# Editing a nanobody against an AbiEi antitoxin domain protein

The target is an AbiEi antitoxin C-terminal domain-containing protein from Cellulomonas: MSTRLDEFRAAAPPLPRTVTREDLGAAAWFGLLRDGVVRVVWGDVAVPADLSDTPEVRALALAPLVPARGVIGRGSAAWVHTGRYPPGRVEVLVRTGARRTDPHPARVAAEATLPHADVVRVGAHRATSVQRTGIDIARMLPAPQAVATLRALQDVGFEPGRALDRLAGFRGHRGVRQAYATLLDL

The starting binder is a 119-residue nanobody: EVQLLESGGGLVQPGGSLRLSCAASGRISSFAVMAWFRQAPGKERELVSEIYGLGIIYYADSVKGRFTISRDNSKNTLYLQMNSLKPEDTAVYYCNAVRLLDLELLDYWGQGTLVTVSS

The predicted pose of the binder on its target:
Amino acid sequence: MSTRLDEFRAAAPPLPRTVTREDLGAAAWFGLLRDGVVRVVWGDVAVPADLSDTPEVRALALAPLVPARGVIGRGSAAWVHTGRYPPGRVEVLVRTGARRTDPHPARVAAEATLPHADVVRVGAHRATSVQRTGIDIARMLPAPQAVATLRALQDVGFEPGRALDRLAGFRGHRGVRQAYATLLDL
Amino acid sequence: EVQLLESGGGLVQPGGSLRLSCAASGRISSFAVMAWFRQAPGKERELVSEIYGLGIIYYADSVKGRFTISRDNSKNTLYLQMNSLKPEDTAVYYCNAVRLLDLELLDYWGQGTLVTVSS
């Protein structure tokens, strides 16, 4: 689809820049925070304070820990989409059989089957779609955390009914029975 | 507290039929999933069939076409009709039910009923 509005766009604005405590050192890091020049998005990652809190900015904050072929998934994708419940470590999915990701203390990598429709772009990065994220949350988190996260995902378009229909294709996989029970009660 | 009680097991010859019943002490319409599992001696417990609250039904490949799961909400009973039984169907069969209540996942199991298929 083309639009004549493309003719009005100036040069693309600069991509949001992240800064890290590691790169700046403690004095500069705390100084910039104290002076309100930057704000923390996740962990020791900050962005200019005037940057809106969007899925793209949240994905950008996780990007240093996301390998080139990695997909932000599970609780990390839920936080990217919703802005709620930030992860303690970045959860990255790679396709089954893909080269393993090097270990990192702030990253959890897992293999997954990822049909094309389950992966979306969020800025320059990739994450599981809202629908796939909800299915993964329902299968993998204990019910209290799962329900809270699923309700947050509903605010950004997660449809429990579509997830229930799709769980039929996951029969026999870990967590499907739990996911069905949780989704049915939303 | 919900209790599940299986019945209908027994000794049967190959090619025969049995119908298992699982009576629940509470309303089965409140369960998200009800299922039959089985465990043969020396083997891990395996899913045989399950029925979801919205009516979706699944069968393990080894029983598909031979077994039929159903439930009767008015009698609070889950059934497993087993036809064309084979010696490899010999196992203890367990009724299982799952629901979410007050953010707690509740998982109920029966005590099991023995099915023996031998000539």

The site is mostly helical and centres on target residues R177 to D185. Binder E50 forms a salt bridge with target R177, and binder N96 hydrogen-bonds to the same arginine. Binder V33, Y52 and L54 gather around target Y180. In the nanobody's CDR3 loop, L100 rests on target A181 and D185, L103 on target V147, and L105 on target Q178.

Numbering runs sequentially along each chain and follows no antibody scheme. Every structure and binding outcome here is computed, and none is measured. Each step edits the parent sequence, meaning the best design so far.

## Step 1: G53M+L54W+Y58W

Were the binder to carry G53M+L54W+Y58W, how would it fare against the parent sequence?

Prediction: Likely worse.

In the parent, L54 sits against target L164, Y180 and L184, with a backbone hydrogen bond to Y180. G53 grazes that tyrosine, and Y58 lies on target R171. The variant cannot be placed reliably, so its contacts are unknown. Three larger side chains may overcrowd CDR2, and the edits are dropped.

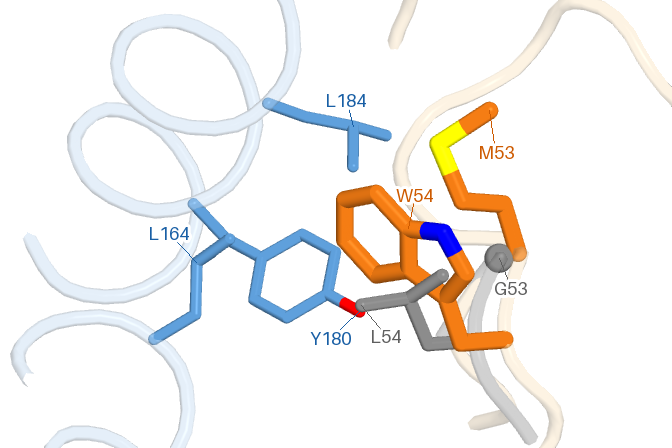
L54W and G53M are laid onto the parent's pose near target L164, Y180 and L184, with old side chains gray, new ones orange and target residues blue. In every panel, a dashed line is a polar contact in that particular model; only those that persist from model to model count as bonds in the text.

## Step 2: V33I+L105F

In what direction, if any, would V33I+L105F move binding?

Prediction: Upward, by a large margin.

I33 keeps valine's contact with target Y180 and adds R177. Where L105 meets only target Q178, the phenylalanine ring spans R177, Q178 and A181. Binder L103 also picks up target P144. Both larger hydrophobic side chains plausibly cover the helix more fully, though their shares cannot be separated here. Both join the parent sequence.

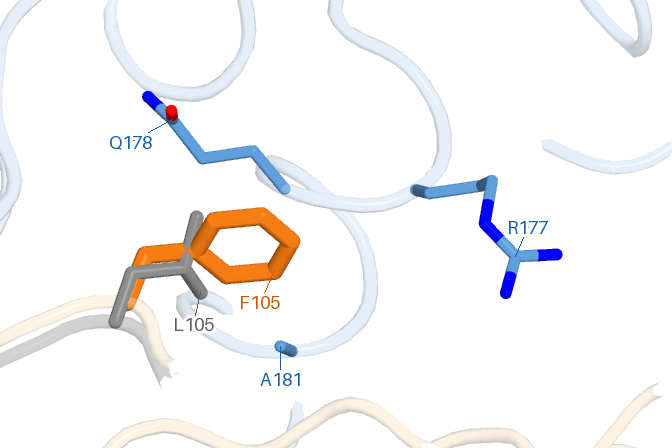
L105F is shown with target R177, Q178 and A181.

## Step 3: L54I+N96H+L103G

What is the verdict on L54I+N96H+L103G: tighter, looser or the same?

Prediction: Much looser.

Three contact points change at once: L54 on target Y180 and L184, N96 with its hydrogen bond to target R177, and L103 on target P144 and V147. No dependable binding geometry emerges. Glycine has no side chain to replace leucine's, and histidine may not reproduce the hydrogen bond, but no single edit can be blamed. The parent stands.

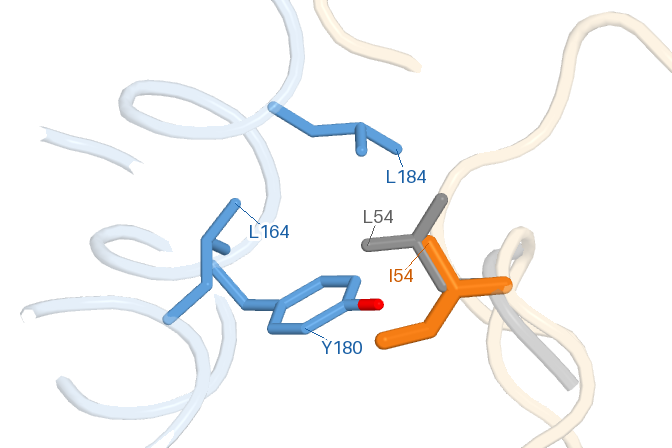
L54I is overlaid on the parent's pose beside target L164, Y180 and L184.

## Step 4: V98F

After V98F, how well does this nanobody bind?

Prediction: Probably better than before.

Valine only brushes target R177, whereas phenylalanine lies across R177, Q178 and A181. Its neighbours adjust: binder L100 gains target T182 and F105 gains target A143, while binder F37 and F105 lose target R177. The ring seems to fill space that valine leaves empty, against the alanine methyl and the carbon stems of two polar side chains. V98F is carried forward.

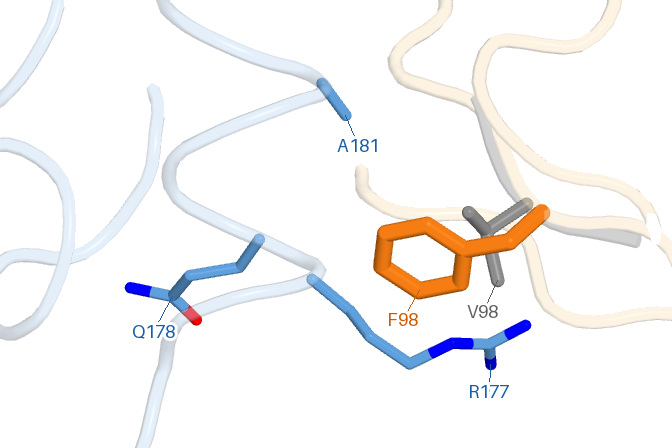
V98F is shown with target R177, Q178 and A181.

## Step 5: G53F+F105T

G53F+F105T would impair recognition of the target. True?

Prediction: True, recognition is expected to suffer.

F53 reaches target L184, which glycine does not. Meanwhile T105 retains only target Q178, giving up the ring's contacts with A143 and A181, and binder L100 loses target T182. The losses in CDR3 may outweigh anything F53 adds. Neither edit is kept.

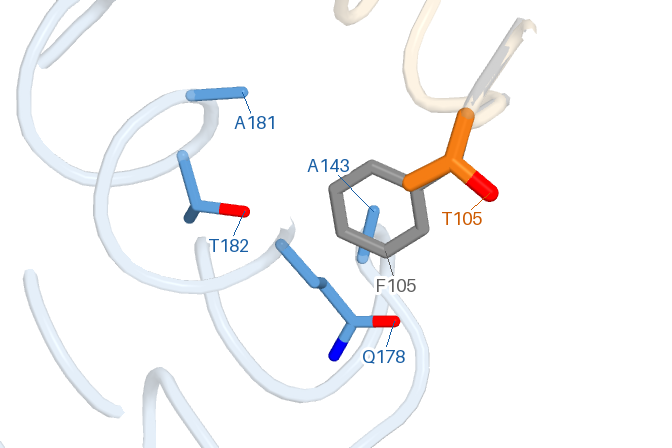
F105T is shown with target A143, Q178, A181 and T182.

## Step 6: A32V+F98Y

How would a binder carrying A32V+F98Y compare with the parent sequence?

Prediction: Likely worse.

V32 keeps alanine's contacts with target Y180 and A181 and adds L184. Y98 meets target R177, Q178 and A181, just as phenylalanine does. The contacts do not explain the decline, although a buried hydroxyl or a cramped valine could be responsible. The parent is unchanged.

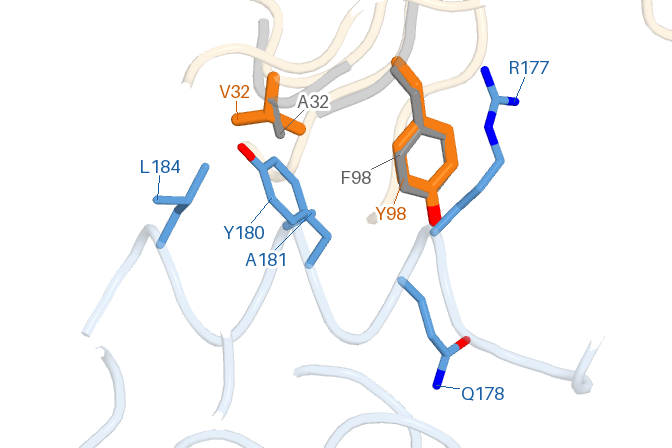
F98Y and A32V are shown with target R177, Q178, Y180, A181 and L184.

## Step 7: S30R+G53A+E104K

Which way, if at all, would S30R+G53A+E104K shift binding?

Prediction: Upward.

The contacts offer little explanation. Binder position 30 has no stable partner before or after, and position 104 only skims target A143 either way. A53 adds a faint touch on target L184 to glycine's on Y180. Extra positive charge or a less flexible CDR2 might help, but neither is tested alone. All three edits enter the parent sequence.

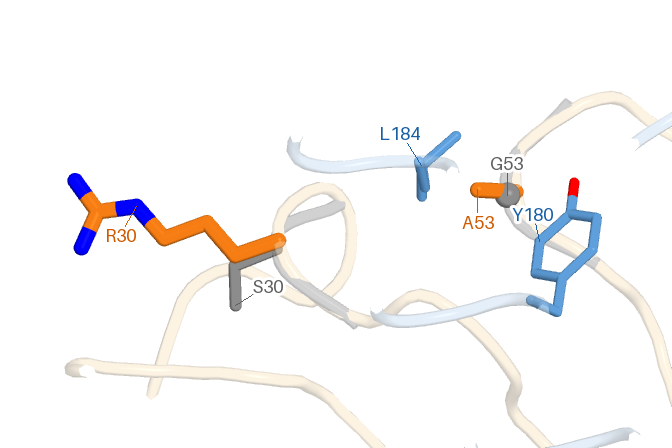
G53A and S30R are shown with target Y180 and L184.

## Step 8: E50W+L54Y

Does E50W+L54Y make binding tighter, looser or the same?

Prediction: Much looser.

Tryptophan removes the negative charge that E50 pairs with target R177, and tyrosine puts a larger ring where L54 meets target Y180 and L184. The variant finds no convincing position on the target. The lost salt bridge and added bulk are both plausible causes, and the pair is discarded.

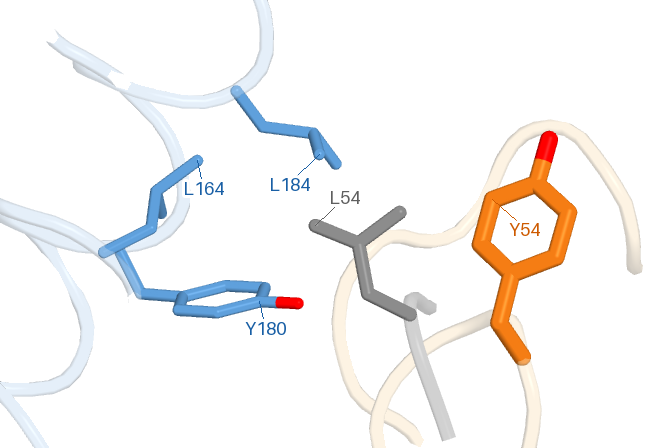
L54Y is laid onto the parent's pose near target L164, Y180 and L184.

## Step 9: L54I+F105L

With L54I+F105L in place, how well does the nanobody bind?

Prediction: Probably far less well than before.

I54 still touches target Y180, but loses the backbone hydrogen bond and the contact with target L184. Isoleucine branches closer to the backbone than leucine, which may spoil the fit. Returning to leucine at 105 keeps target Q178 but surrenders A143 and A181. Two parts of the interface thin out together, and the parent stays.

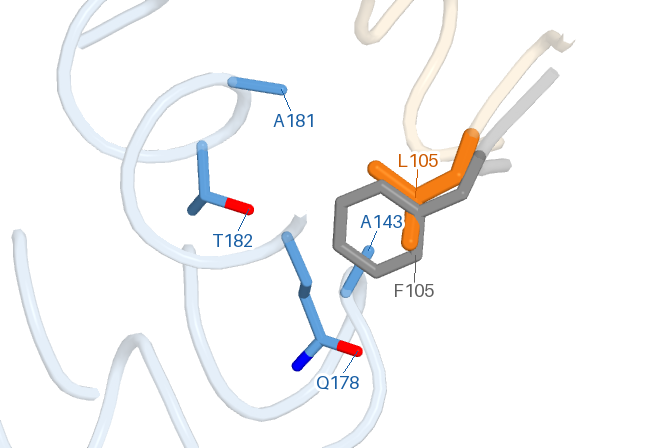
F105L is shown with target A143, Q178, A181 and T182.

## Step 10: Y52W+A53R

Is it true that Y52W+A53R would impair recognition?

Prediction: Not true; modelled recognition stays about steady.

W52 extends beyond tyrosine's partner, target Y180, to L167, A168 and V176. R53 replaces alanine's light touches with a backbone hydrogen bond to target Y180, packing against L184 and a salt bridge to D185. The cost of ordering and desolvating larger side chains may cancel these gains. Neither edit is adopted.

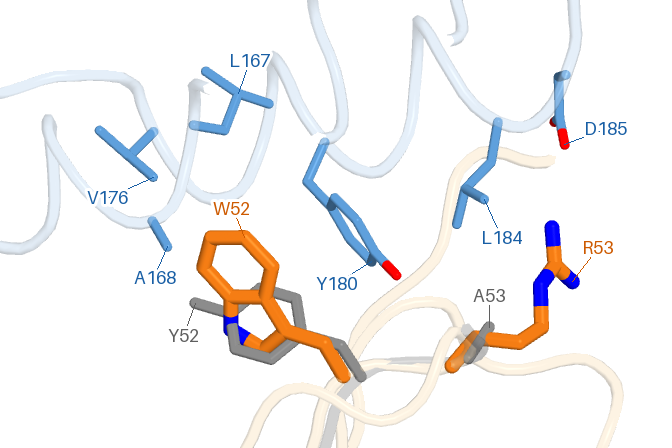
Y52W and A53R are shown with target L167, A168, V176, Y180, L184 and D185.

## Step 11: Y52H+L100F+L103T

Were the binder to carry Y52H+L100F+L103T, how would it fare?

Prediction: Likely much worse than the parent sequence.

H52 remains on target Y180. F100 keeps target A181 and T182 and adds A143, V147 and D185, while T103 holds target P144 but loses V147. More polar residues at 52 and 103 may suit their partners poorly, or F100 may crowd its neighbours. The set is dropped.

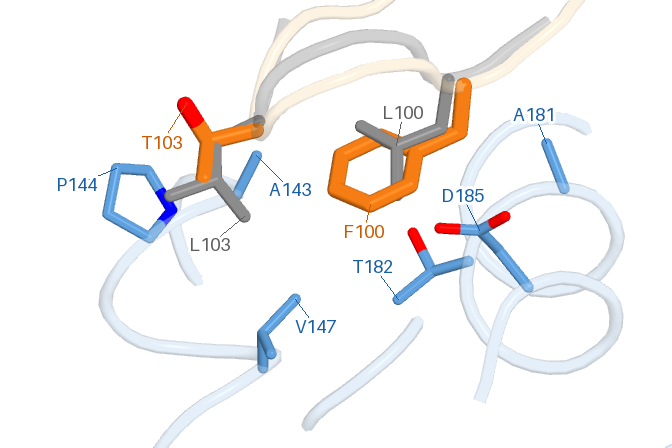
L100F and L103T are shown with target A143, P144, V147, A181, T182 and D185.

## Step 12: F98H

In what direction, if any, would F98H move binding?

Prediction: Downward.

Histidine stays against target R177 and hydrogen-bonds to its backbone, but loses Q178 and A181. Elsewhere, binder F105 gains target T182 and binder D107 forms a salt bridge with target R177. These additions apparently cannot replace the broad nonpolar cover of phenylalanine, so F98 remains.

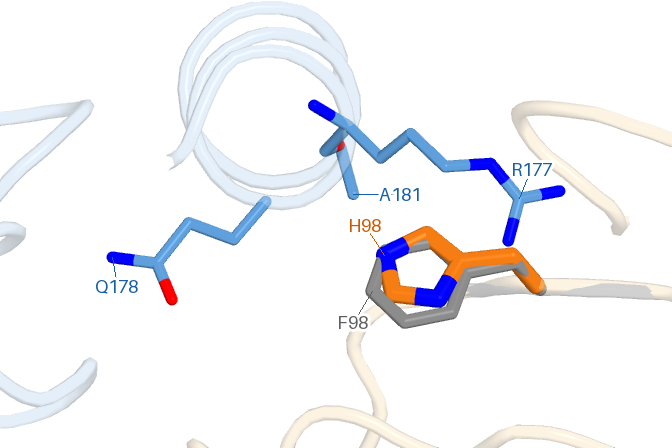
F98H is shown with target R177, Q178 and A181.

## Step 13: F105N

What is the verdict on F105N: tighter, looser or the same?

Prediction: Looser.

Phenylalanine bridges two helical segments of the target, with A143 on one and Q178 and A181 on the other. Asparagine manages only a glancing contact with Q178. This lone edit suggests that a short polar side chain cannot span the gap, and it is not kept.

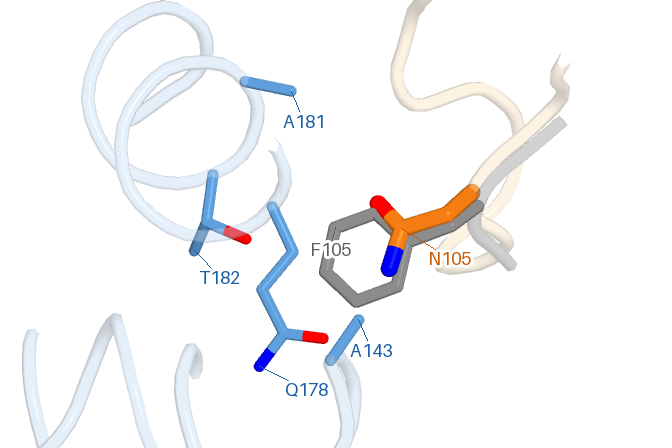
F105N is shown with target A143, Q178, A181 and T182.

## Step 14: I33L

After I33L, how well does the nanobody bind?

Prediction: Probably about as well as before.

Leucine keeps target R177 but lets go of Y180. Binder A32 also loses target Y180, while binder F37 regains target R177. The exchange appears to balance, suggesting that this position tolerates either hydrophobic shape. The parent retains I33.

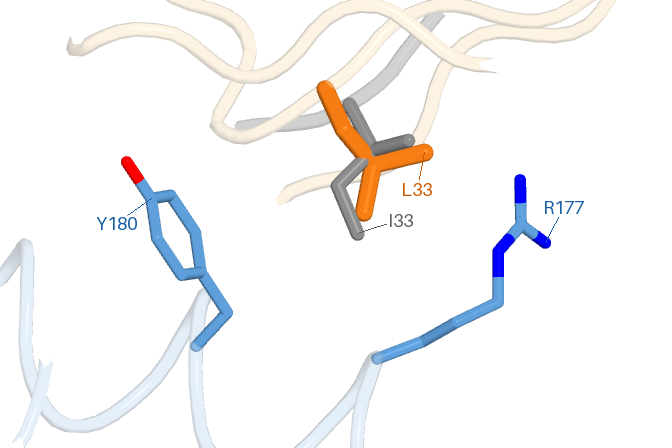
I33L is shown with target R177 and Y180.

## Step 15: F105S

F105S would impair recognition of the target. True?

Prediction: True, recognition would likely weaken.

Serine trades the ring's packing against target A143, Q178 and A181 for a hydrogen bond to Q178. Binder L100 reaches target A143 and binder D107 pairs with target R177. Polar bonds compete with water, and here they seem not to repay the lost packing. F105 stays.

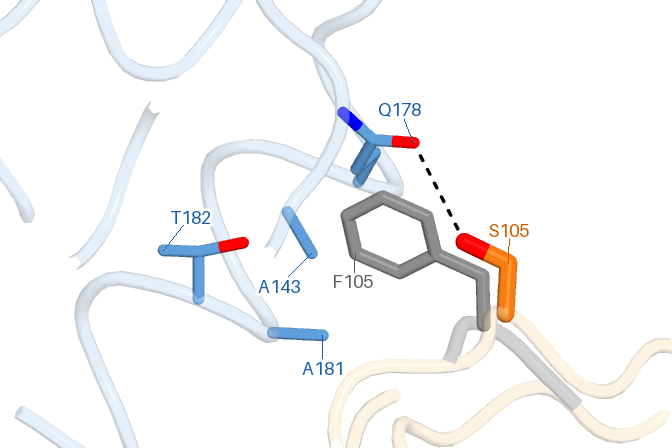
F105S is shown with target A143, Q178, A181 and T182.

## Step 16: R99Y+F105Y

How would a binder with R99Y+F105Y fare relative to the parent sequence?

Prediction: Likely on par.

Binder position 99 hardly reaches target A181 with either side chain. Y105 preserves the contacts with target A143 and Q178, loses A181 and hydrogen-bonds to T182. Keeping an aromatic ring plausibly keeps the bridge between the helices. With no clear gain, the parent stands.

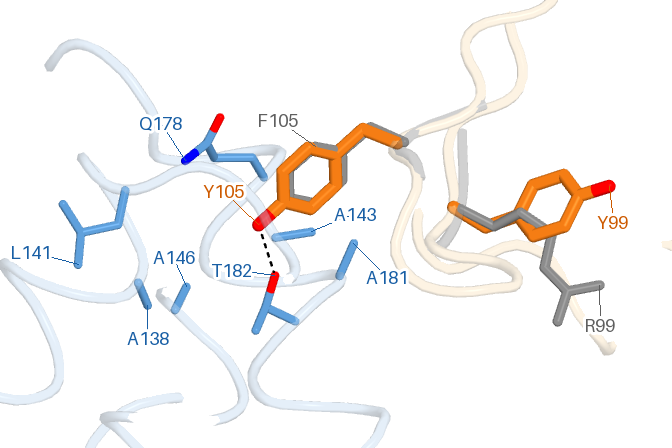
F105Y and R99Y are shown with target residues including A143, Q178, A181 and T182.

## Step 17: F105V

Which way, if at all, would F105V move binding?

Prediction: Downward.

Valine touches target Q178 but falls short of A143 and A181. Since it is nonpolar too, hydrophobicity alone seems insufficient here: the side chain probably needs the reach and flat face of a ring. The edit is dropped.

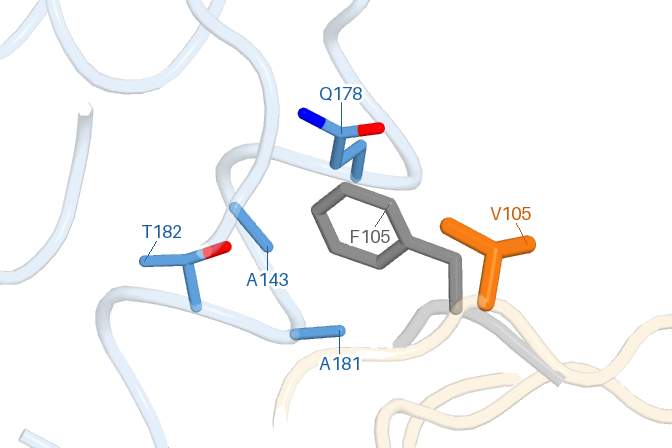
F105V is shown with target A143, Q178, A181 and T182.

## Step 18: R99Q+L103K

Is binding tighter, looser or the same with R99Q+L103K?

Prediction: Looser.

Q99, like arginine, only grazes target A181. K103 keeps target P144 but loses V147. A charged residue on this nonpolar patch is the likelier cause, although the edits are not tested apart. Neither is carried forward.

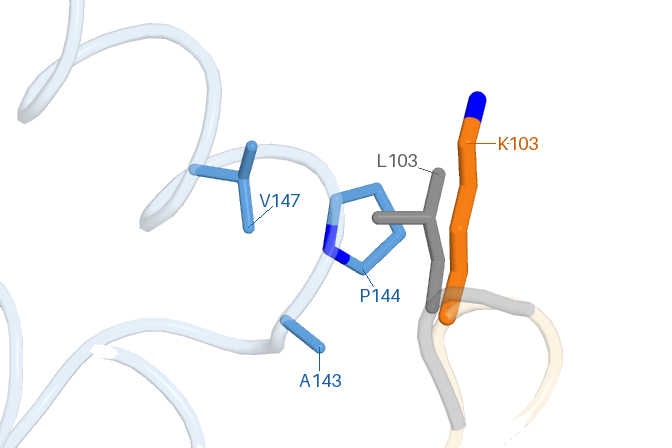
L103K is shown with target A143, P144 and V147.

## The resulting design

The best design is the one from step 7, carrying S30R+V33I+G53A+V98F+E104K+L105F. It has a confidently modelled interface and is predicted to bind far better than the start.

Its sequence is: EVQLLESGGGLVQPGGSLRLSCAASGRISRFAIMAWFRQAPGKERELVSEIYALGIIYYADSVKGRFTISRDNSKNTLYLQMNSLKPEDTAVYYCNAFRLLDLKFLDYWGQGTLVTVSS

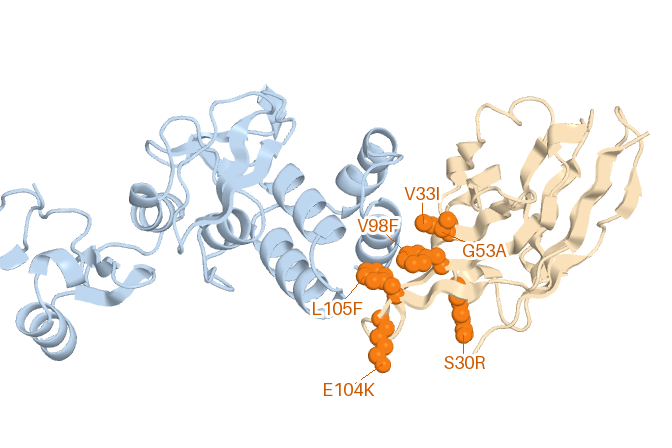
The whole complex shows the target in pale blue and the binder in pale orange, with side chains that differ from the start as orange spheres.

## What this target wants

The predictions most clearly favor aromatic rings at binder positions 98 and 105, covering target R177, Q178 and A181 and reaching across to A143. Phenylalanine beats valine and histidine at 98, and asparagine, serine and valine at 105, where tyrosine also appears acceptable. Beside target R177, either isoleucine or leucine serves at binder position 33.

The favored designs also keep E50 and N96 as polar partners for target R177, Y52 and L54 around target Y180, L100 on target A181 and T182, and L103 on target P144 and V147. This evidence is less direct, because those positions change only in combinations. The same caution applies to S30R+G53A+E104K, which helps as a group.

The predictions argue against shrinking the two CDR3 rings or exchanging their packing for hydrogen bonds. They also disfavor every tested combination that replaces binder E50, L54, N96 or L103, so the safer course is to preserve both the polar partners of target R177 and those two leucines.